# Nanobody side chains at the loop surface of a CopC domain-containing protein

The site on this target, a CopC domain-containing protein from Alphaproteobacteria, is made mostly of loops in which acidic and basic residues sit beside exposed proline, methionine and isoleucine. A binder must cover these nonpolar patches while accommodating neighboring charges of both signs. All structures and binding outcomes described here are predicted by computation, and none is measured.

Target sequence: MDFSTRRLALIGLFAMAFSAPAWAQDVQVMDSAPKAQAVIGEPSSSFFVRFDRPIDHIHSNLSIWRGGQLVERLQPRLQTEPNVLFARAPTLAPGEYQLRWIVRTMEGVKVIQGDIPFTVKSPP

Starting nanobody (VHH) sequence: DVQLVESGGGLVQPGGSLRLSCAASGDISSMNFLGWYRQAPGKQRELVATINSDGNTPYADSVKGRFTISRDNAKNTVYLQMNSLRPEDTAVYYCNAIRTRPRPSYDSYWGQGTLVTVSS

Structure prediction before any mutation:
């Protein structure tokens, strides 16, 4: 009888992806850079979030968060695409981050927000 | 389907005023955004002011207190009143109108632009 007892400690870290809950009904994210759960290594030229409808660019913004702390408020770039928040990509140390988007709708004063998690890897 | 035509640009001295008009060929009362953009030589086009569908009128920080956006639905016209003009306001000014469609679509209409030159 062959007894091989290896204790596999699977510590499942369920990272709670901050998804857009039902209260974000007025806009949905269609695309982004970085993508949700992306691992990025080389500097990107741009971060963006594309929505499924036009937004108020003057009252909408992007920011970078880590561990519940603000890292950087991004300066938006040219806003001629009515449904896209666009910014120059910042230089970030390796780590796990959220790209936070905050959007004011065209039809009201309601503010909607969400997070897009991503990881910056160490250089090889 | 909607055509926008800007007018009212010209040469003005610093500290002066101009009123830009944007005449639309169709009904602007159904537009979700009405806006003015500007583009200085060698620069990207930037948002100056909008009228949102809730009636809010946000302004870029560079023009707050000097510029006023307004509309006249009966005339299908959007206005930009520009006061206390500065050389930095020199640009081609463009009118923009956006109608939302069933997601993810929208219609976006642009005028040809009108030149504003602020110089002594």
């Amino acid at each position: 009888m062959d007894f091989s007892t290896r204790r596999l400690a699977l510590i499942g870290l369920f990272a709670m992806a901050f998804s857009a809950p039902a209260w974000a009904q007025d806009v949905q994210v269609m695309d982004s850079a970085p993508k949700a759960q992306a691992v990025i290594g080389e500097p990107s030229s741009s971060f963006f979030v594309r929505f499924d409808r036009p937004i108020d660019h003057i009252h909408s913004n992007l920011s970078i968060w880590r561990g519940g702390q603000l890292v950087e408020r991004l300066q938006p770039r040219l806003q001629t695409e009515p449904n896209v928040l666009f910014a120059r990509a910042p230089t970030l140390a390796p780590g796990e981050y959220q790209l936070r988007w905050i959007v004011r709708t065209m039809e009201g004063v309601k503010v909607i927000q969400g997070d897009i998690p991503f990881t910056v890897k160490s250089p090889p | 389907d909607v055509q926008l035509v800007e007018s009212g640009g010209g040469l003005v001295q610093p500290g002066g005023s101009l009123r830009l008009s944007c005449a639309a060929s169709g009904d602007i009362s159904s537009m979700n955004f009405l806006g003015w953009y500007r583009q200085a030589p060698g620069k990207q086009r930037e948002l100056v002011a909008t009228i949102n569908s809730d009636g809010n009128t946000p302004y870029a920080d560079s023009v707050k207190g000097r510029f006023t956006i307004s509309r006249d639905n009966a005339k299908n016209t959007v206005y930009l009143q520009m006061n206390s003009l500065r050389p930095e306001d020199t640009a081609v000014y463009y009118c923009n109108a956006i109608r939302t469609r069933p997601r993810p679509s929208y219609d976006s209409y642009w005028g040809q632009g009108t030149l504003v030159t602020v110089s002594s």

Numbering is sequential along each chain and follows no antibody scheme. Replacements are always in the binder, and each variant is made from and compared with the working design, the best so far.

## The binder loops and their target partners

The first variant, p.Phe33Leu + p.Pro104Arg, is predicted to be severely damaging. In the starting design, binder Phe33 in CDR1 rests against target Pro54 and Met106, while binder Pro104 in CDR3 lies against target Met30 and Asp52. The variant cannot be placed reliably on the target. Arginine could pair with the aspartate, but it gives up a ring that may stiffen CDR3. Neither replacement is kept.

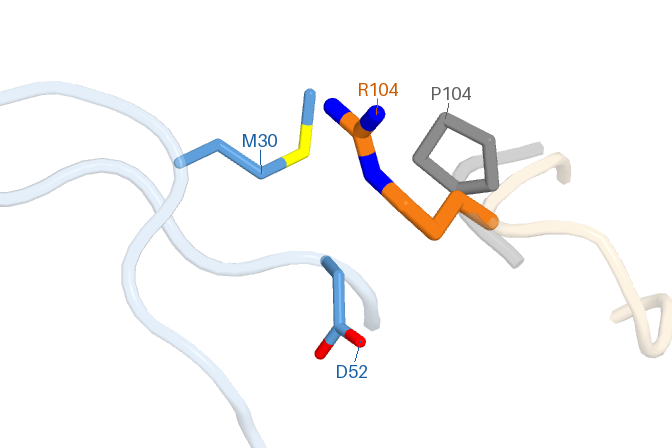
p.Pro104Arg near target Met30 and Asp52, laid onto the earlier pose, with the old side chain gray, the new one orange and target residues blue. Each close-up shows one of several predicted models, with close polar atoms joined by dashes; the text counts only contacts that most of the models share.

The combination p.Phe33Ile + p.Pro58Thr + p.Thr100Leu is computed to be favorable. Binder Ile33 keeps target Met106 but leaves Pro54, and binder Thr58 in CDR2 keeps target His59 but leaves Ile58. In CDR3, Leu100 reaches target Arg53 and Glu107 as well as Pro54, which threonine already touched. Leucine plausibly suits the proline ring and the aliphatic stems of these charged residues, although its contribution is not isolated.

Binder Arg101 gains a backbone hydrogen bond to target Arg53, and binder Tyr106 a hydrogen bond to target Asn83. Hydrogen bonds from binder Asn52 to target Asp56 and from binder Ser53 to the target Met106 backbone disappear. All three replacements enter the working design.

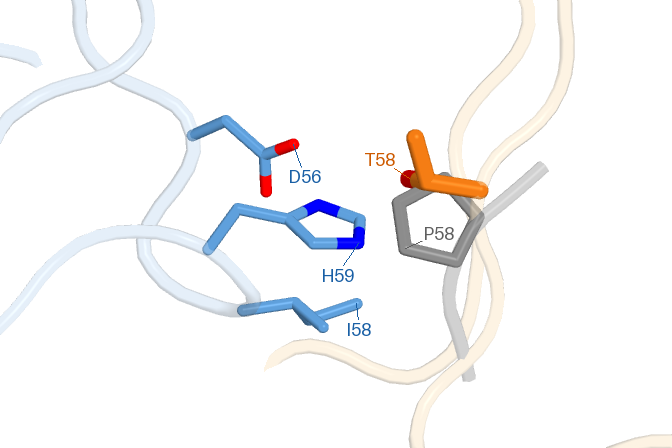
p.Pro58Thr with target Asp56, Ile58 and His59.

For p.Thr50Met + p.Ile98Val, the prediction is strongly unfavorable. Binder Met50 in CDR2 contacts target Met106, which threonine only grazed. In CDR3, however, Ile98 spanned target Pro54 and Pro82, whereas the shorter valine hardly reaches Pro54. Binder Thr58 also leaves target His59. New contacts with target Pro54, Val109 and the Met106 backbone do not compensate, perhaps because coverage of the two prolines matters more.

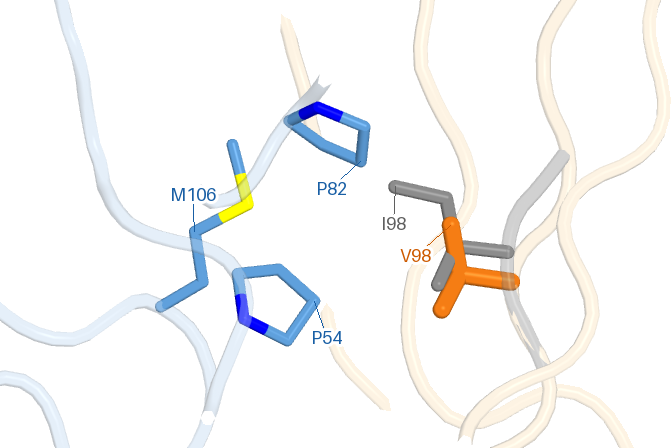
p.Ile98Val with target Pro54, Pro82 and Met106.

## The region around target Pro54 and Met106

The pair p.Leu100Arg + p.Ser108Asp is predicted to be highly damaging. No dependable binding geometry emerges. Arginine at binder position 100 could attract target Glu107, but it would also face target Arg53. Aspartate adds a charge in CDR3 where Ser108 only brushed the nonpolar target Pro82. Either could be responsible.

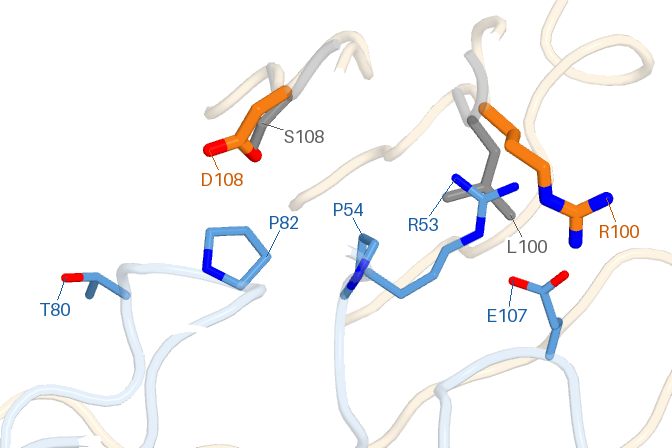
p.Leu100Arg + p.Ser108Asp laid onto the earlier pose, with target Arg53, Pro54, Thr80, Pro82 and Glu107.

With p.Ile33Tyr + p.Tyr59Arg, the computed effect is unfavorable. Binder Tyr33 retains target Met106 and adds Glu107, while binder Arg59 in CDR2 stays as marginal to target Ile58 as tyrosine was. Binder Thr58 loses target His59, but the contacts offer no clear explanation for the decline.

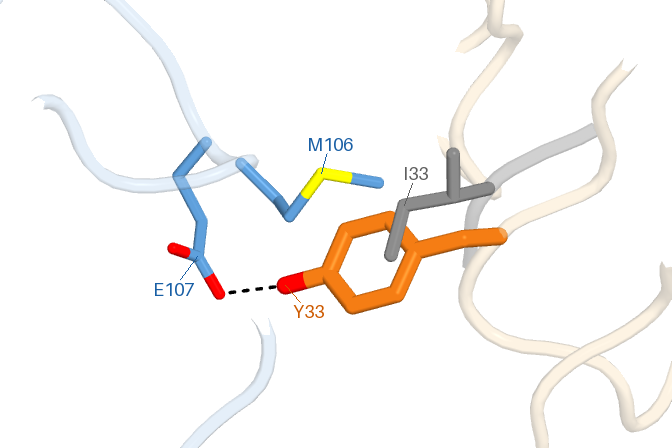
p.Ile33Tyr with target Met106 and Glu107.

Combining p.Ile33Tyr + p.Leu100Arg + p.Ser108Phe is computed to be very unfavorable. The complex has no trustworthy model. The aliphatic binder residues against target Met106 and Pro54 both become larger and more polar, and a bulky ring replaces the serine near target Pro82. Arg100 has now fared badly alongside two different residues at position 108, which casts suspicion on it without isolating it.

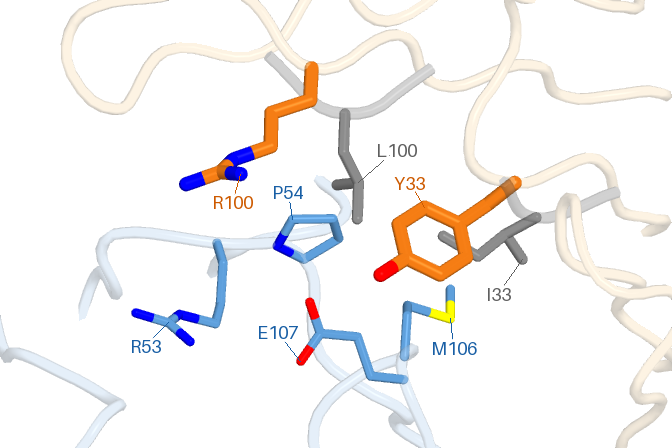
p.Ile33Tyr + p.Leu100Arg with target Arg53, Pro54, Met106 and Glu107.

The variant p.Thr58Arg + p.Ile98Phe + p.Arg101Met is predicted to be heavily damaging. Binder Arg58 trades target His59 for a salt bridge with Asp56 and a hydrogen bond to the Gly108 backbone, but comes close to the like charge of target Arg104. Binder Phe98 adds target Arg53 and Asn83 to the two prolines, while Met101 loses the backbone bond to Arg53.

The binder shifts, pulling its Pro104 off target Met30 and Asp52 and its Tyr106 off target Pro54. The larger side chains appear to gain their contacts at the expense of the existing CDR3 fit.

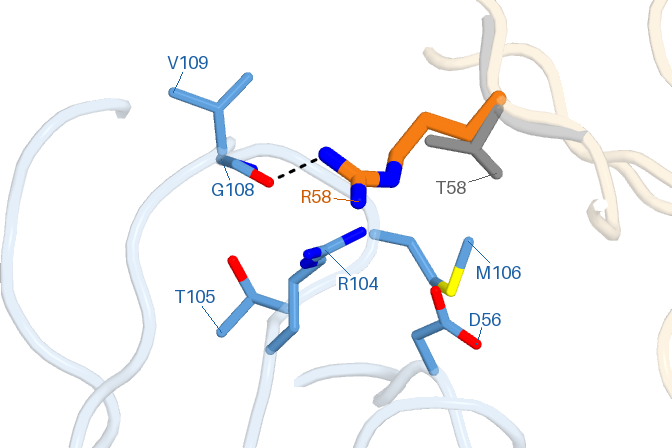
p.Thr58Arg, with the old binder laid onto the new pose, near target Asp56, Arg104, Thr105, Met106, Gly108 and Val109.

## CDR3 and its neighboring loops

A large unfavorable effect is computed for p.Arg101Phe + p.Arg103Lys + p.Tyr106His. In the working design, binder Arg103 forms a salt bridge with target Asp52 and hydrogen-bonds to the Asp26 backbone, despite lying near target Arg53. Binder Tyr106 covers target Pro54, Pro82 and Asn83, and Arg101 supplies its backbone bond. The variant's placement is uncertain. Lysine keeps the charge but lacks arginine's broad hydrogen-bonding group, and histidine offers the prolines a smaller, more polar ring, so several losses may combine.

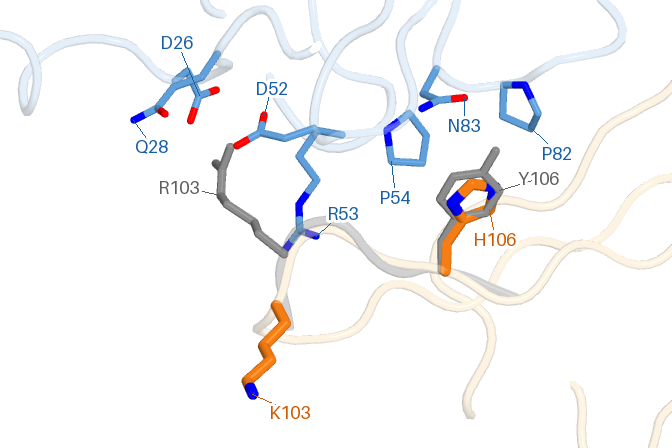
p.Arg103Lys + p.Tyr106His laid onto the earlier pose, with target Asp26, Gln28, Asp52, Arg53, Pro54, Pro82 and Asn83.

Next, p.Leu100Phe + p.Pro104Arg is predicted to be severely damaging. No credible complex results. Phenylalanine keeps binder position 100 nonpolar, but may be too bulky between target Arg53, Pro54 and Glu107. The loss of binder Pro104 from target Met30 and Asp52, shared with the first variant, is another possible cause.

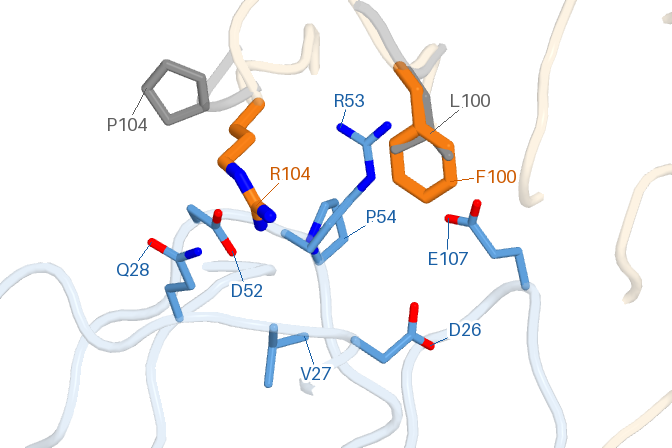
p.Leu100Phe + p.Pro104Arg laid onto the earlier pose, with target Asp26, Val27, Gln28, Asp52, Arg53, Pro54 and Glu107.

The replacements p.Ile33Phe + p.Leu100Thr + p.Ser108Asp are together computed to be strongly unfavorable. The first two restore the starting residues facing target Met106 and Pro54, yet the binder now lacks a reliable position. Since the starting design does dock with these residues, aspartate near target Pro82 is a plausible culprit, though the retained binder Thr58 also differs from the start.

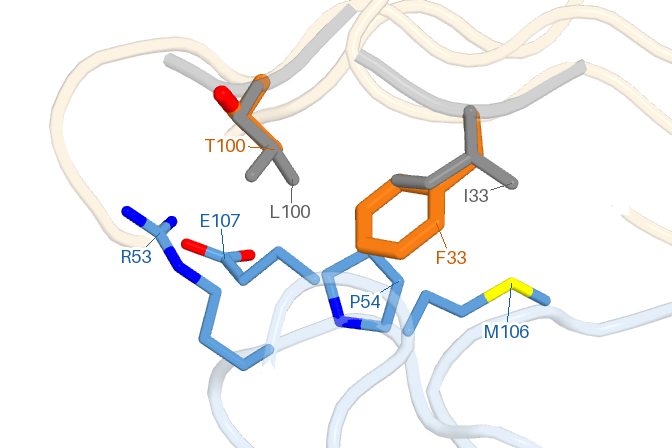
p.Ile33Phe + p.Leu100Thr laid onto the earlier pose, with target Arg53, Pro54, Met106 and Glu107.

Prediction finds p.Ile33Tyr + p.Asn52Arg + p.Pro104Tyr highly damaging. Each CDR receives a larger side chain, and the docking is unresolved. Binder Ile33 lay against target Met106, binder Asn52 skimmed Met106 and Glu107, and binder Pro104 met target Met30 and Asp52. Crowding near Met106 or an altered CDR3 shape could account for the result.

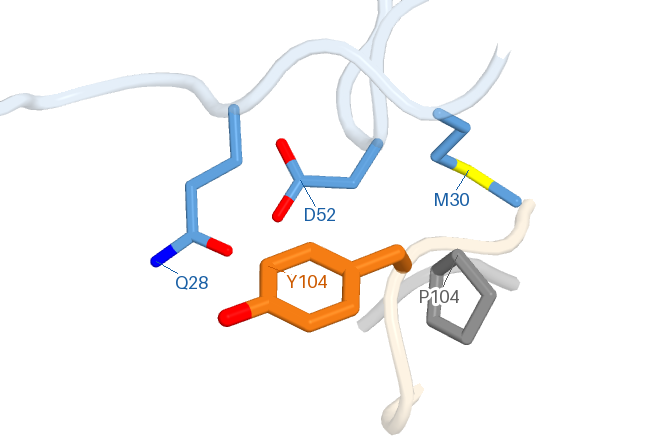
p.Pro104Tyr laid onto the earlier pose, with target Gln28, Met30 and Asp52.

The variant p.Asn52Thr + p.Tyr106Phe is predicted to be advantageous. Binder Phe106 keeps the contacts with target Pro54, Pro82 and Asn83 while giving up tyrosine's hydrogen bond to Asn83. The ring therefore seems to matter more than the hydroxyl, consistent with the good fit of aromatic faces against proline. Binder Thr52 only grazes target Met106, much as asparagine did, and binder Thr58 moves from target His59 to Ile58. The gain cannot be assigned to either replacement alone, and both join the working design.

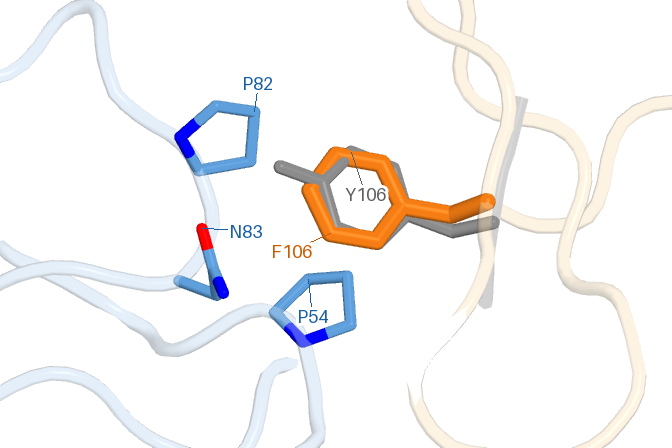
p.Tyr106Phe with target Pro54, Pro82 and Asn83.

## The region around target Asp52 and Arg53

For p.Ile98Val + p.Arg101Leu + p.Pro104Ser, the computed outcome is very unfavorable. No convincing arrangement of the complex is found. Valine shortens the binder's reach toward target Pro54 and Pro82, and serine removes the ring against target Met30 and Asp52. Leucine could in principle keep the backbone bond to target Arg53, but the three changes together may reshape CDR3.

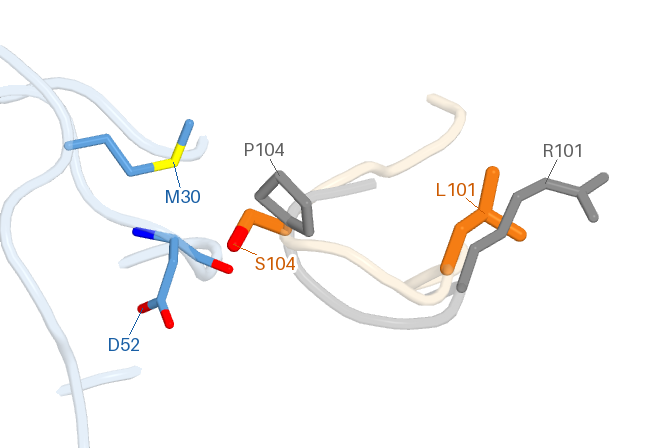
p.Arg101Leu + p.Pro104Ser laid onto the earlier pose, with target Met30 and Asp52.

The pair p.Ile33Tyr + p.Leu100Glu is predicted to be damaging. Binder Tyr33 hydrogen-bonds to target Arg53 and Glu107 and contacts Pro54 as well as Met106. Binder Glu100 retains target Pro54 and forms a salt bridge with Arg53, but sits near the like charge of Glu107. The backbone bond from binder Arg101 is lost. Together with the Arg100 variants, this suggests that either charge at position 100 meets a repelling neighbor.

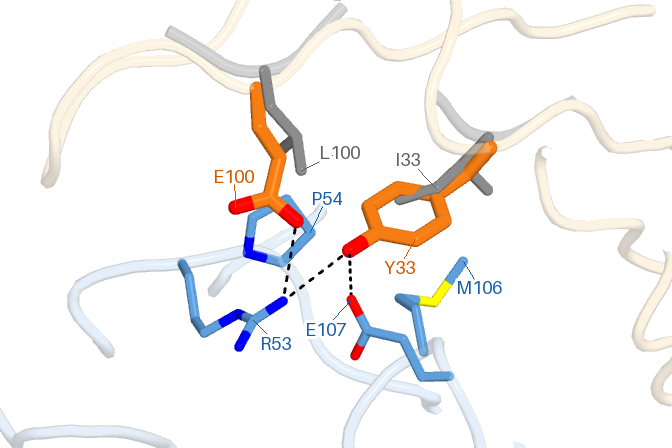
p.Ile33Tyr + p.Leu100Glu with target Arg53, Pro54, Met106 and Glu107.

With p.Leu100Gln + p.Arg103Phe, a strongly unfavorable result is computed. The binder cannot be positioned with confidence. Phenylalanine can reproduce neither Arg103's salt bridge to target Asp52 nor its side-chain hydrogen bonding, and glutamine puts a polar amide where leucine covered target Pro54. Both changes plausibly contribute.

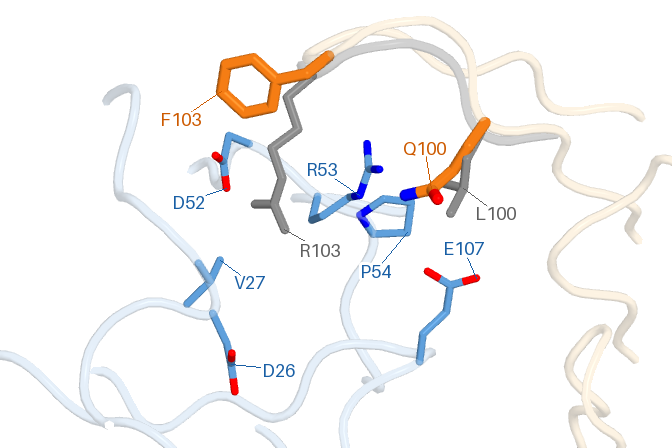
p.Leu100Gln + p.Arg103Phe laid onto the earlier pose, with target Asp26, Val27, Asp52, Arg53, Pro54 and Glu107.

The variant p.Arg103Leu + p.Pro104Arg is predicted to be severely damaging. It moves the binder's positive charge along by one residue. Binder Arg104 takes over the salt bridge to target Asp52, again near Arg53, but does not replace proline's contact with Met30. Leu103 makes no lasting contact, so the bond to the target Asp26 backbone is gone, and binder Leu100 and Arg101 both release target Arg53. A salt bridge alone thus appears insufficient without the surrounding loop geometry.

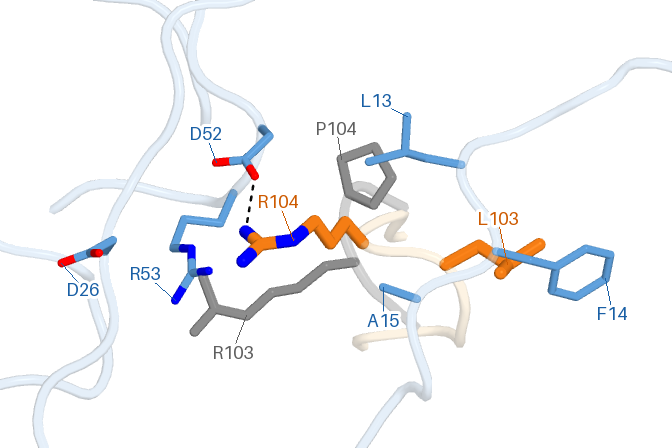
p.Arg103Leu + p.Pro104Arg, with the old binder laid onto the new pose, near target Leu13, Phe14, Ala15, Asp26, Asp52 and Arg53.

## Target Ile58 and the proline patch

The combination p.Ile33Thr + p.Thr58Pro + p.Phe106Gly is computed to be highly unfavorable. No reliable complex is obtained. Glycine removes the binder's ring from target Pro54, Pro82 and Asn83, and threonine offers target Met106 less nonpolar surface than isoleucine. Proline at binder position 58 already contacted target Ile58 in the starting design, so the other two replacements are the likelier causes.

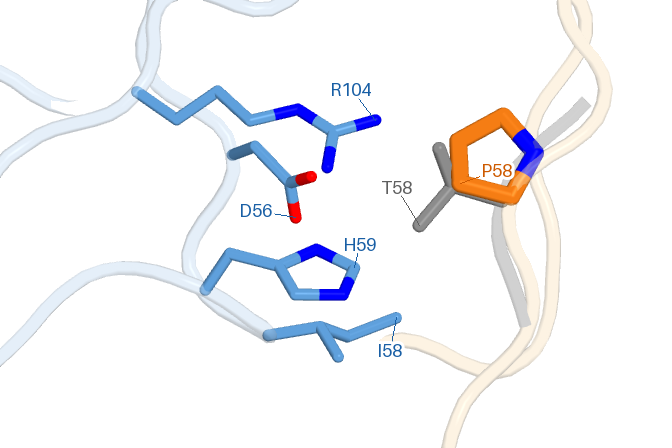
p.Thr58Pro laid onto the earlier pose, with target Asp56, Ile58, His59 and Arg104.

## The complete interface

The best design overall carries p.Phe33Ile + p.Asn52Thr + p.Pro58Thr + p.Thr100Leu + p.Tyr106Phe. It is predicted to be far more favorable than the start, although confidence in its modelled interface is only moderate.

Final nanobody sequence: DVQLVESGGGLVQPGGSLRLSCAASGDISSMNILGWYRQAPGKQRELVATITSDGNTTYADSVKGRFTISRDNAKNTVYLQMNSLRPEDTAVYYCNAIRLRPRPSFDSYWGQGTLVTVSS

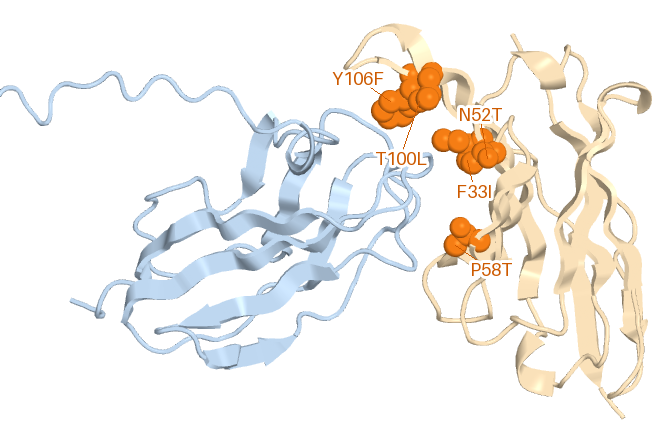
The whole final complex, with the target pale blue, the binder pale orange and side chains that differ from the start as orange spheres.

Because replacements always come in groups, the preferences at individual positions are inferences. The predictions favor nonpolar coverage of target Pro54 and Pro82 by CDR3, with isoleucine at binder position 98, leucine at 100 and an aromatic ring at 106 that needs no hydroxyl. They also favor binder Arg103 reaching target Asp52 and the Asp26 backbone, Pro104 against target Met30, and an intact backbone bond from Arg101 to target Arg53.

Around this core, the favored binder side chains are modest in size: Ile33 and Thr50 against target Met106, Thr52 at its edge, and Thr58 against target Ile58. The binder framework, never varied here, also contributes. Its Gln44 meets target Arg77 and the Leu78 backbone, Leu47 meets target Ile58 and Gln79, and Arg45 and Trp110 rest against target Thr80.

The predictions argue against charge at binder position 100, aspartate at 108, tyrosine at 33, a shorter side chain at 98, and any tested substitute for Arg101, Arg103 or Pro104. Added salt bridges and hydrogen bonds are not favored when they come at the cost of the existing CDR3 fit.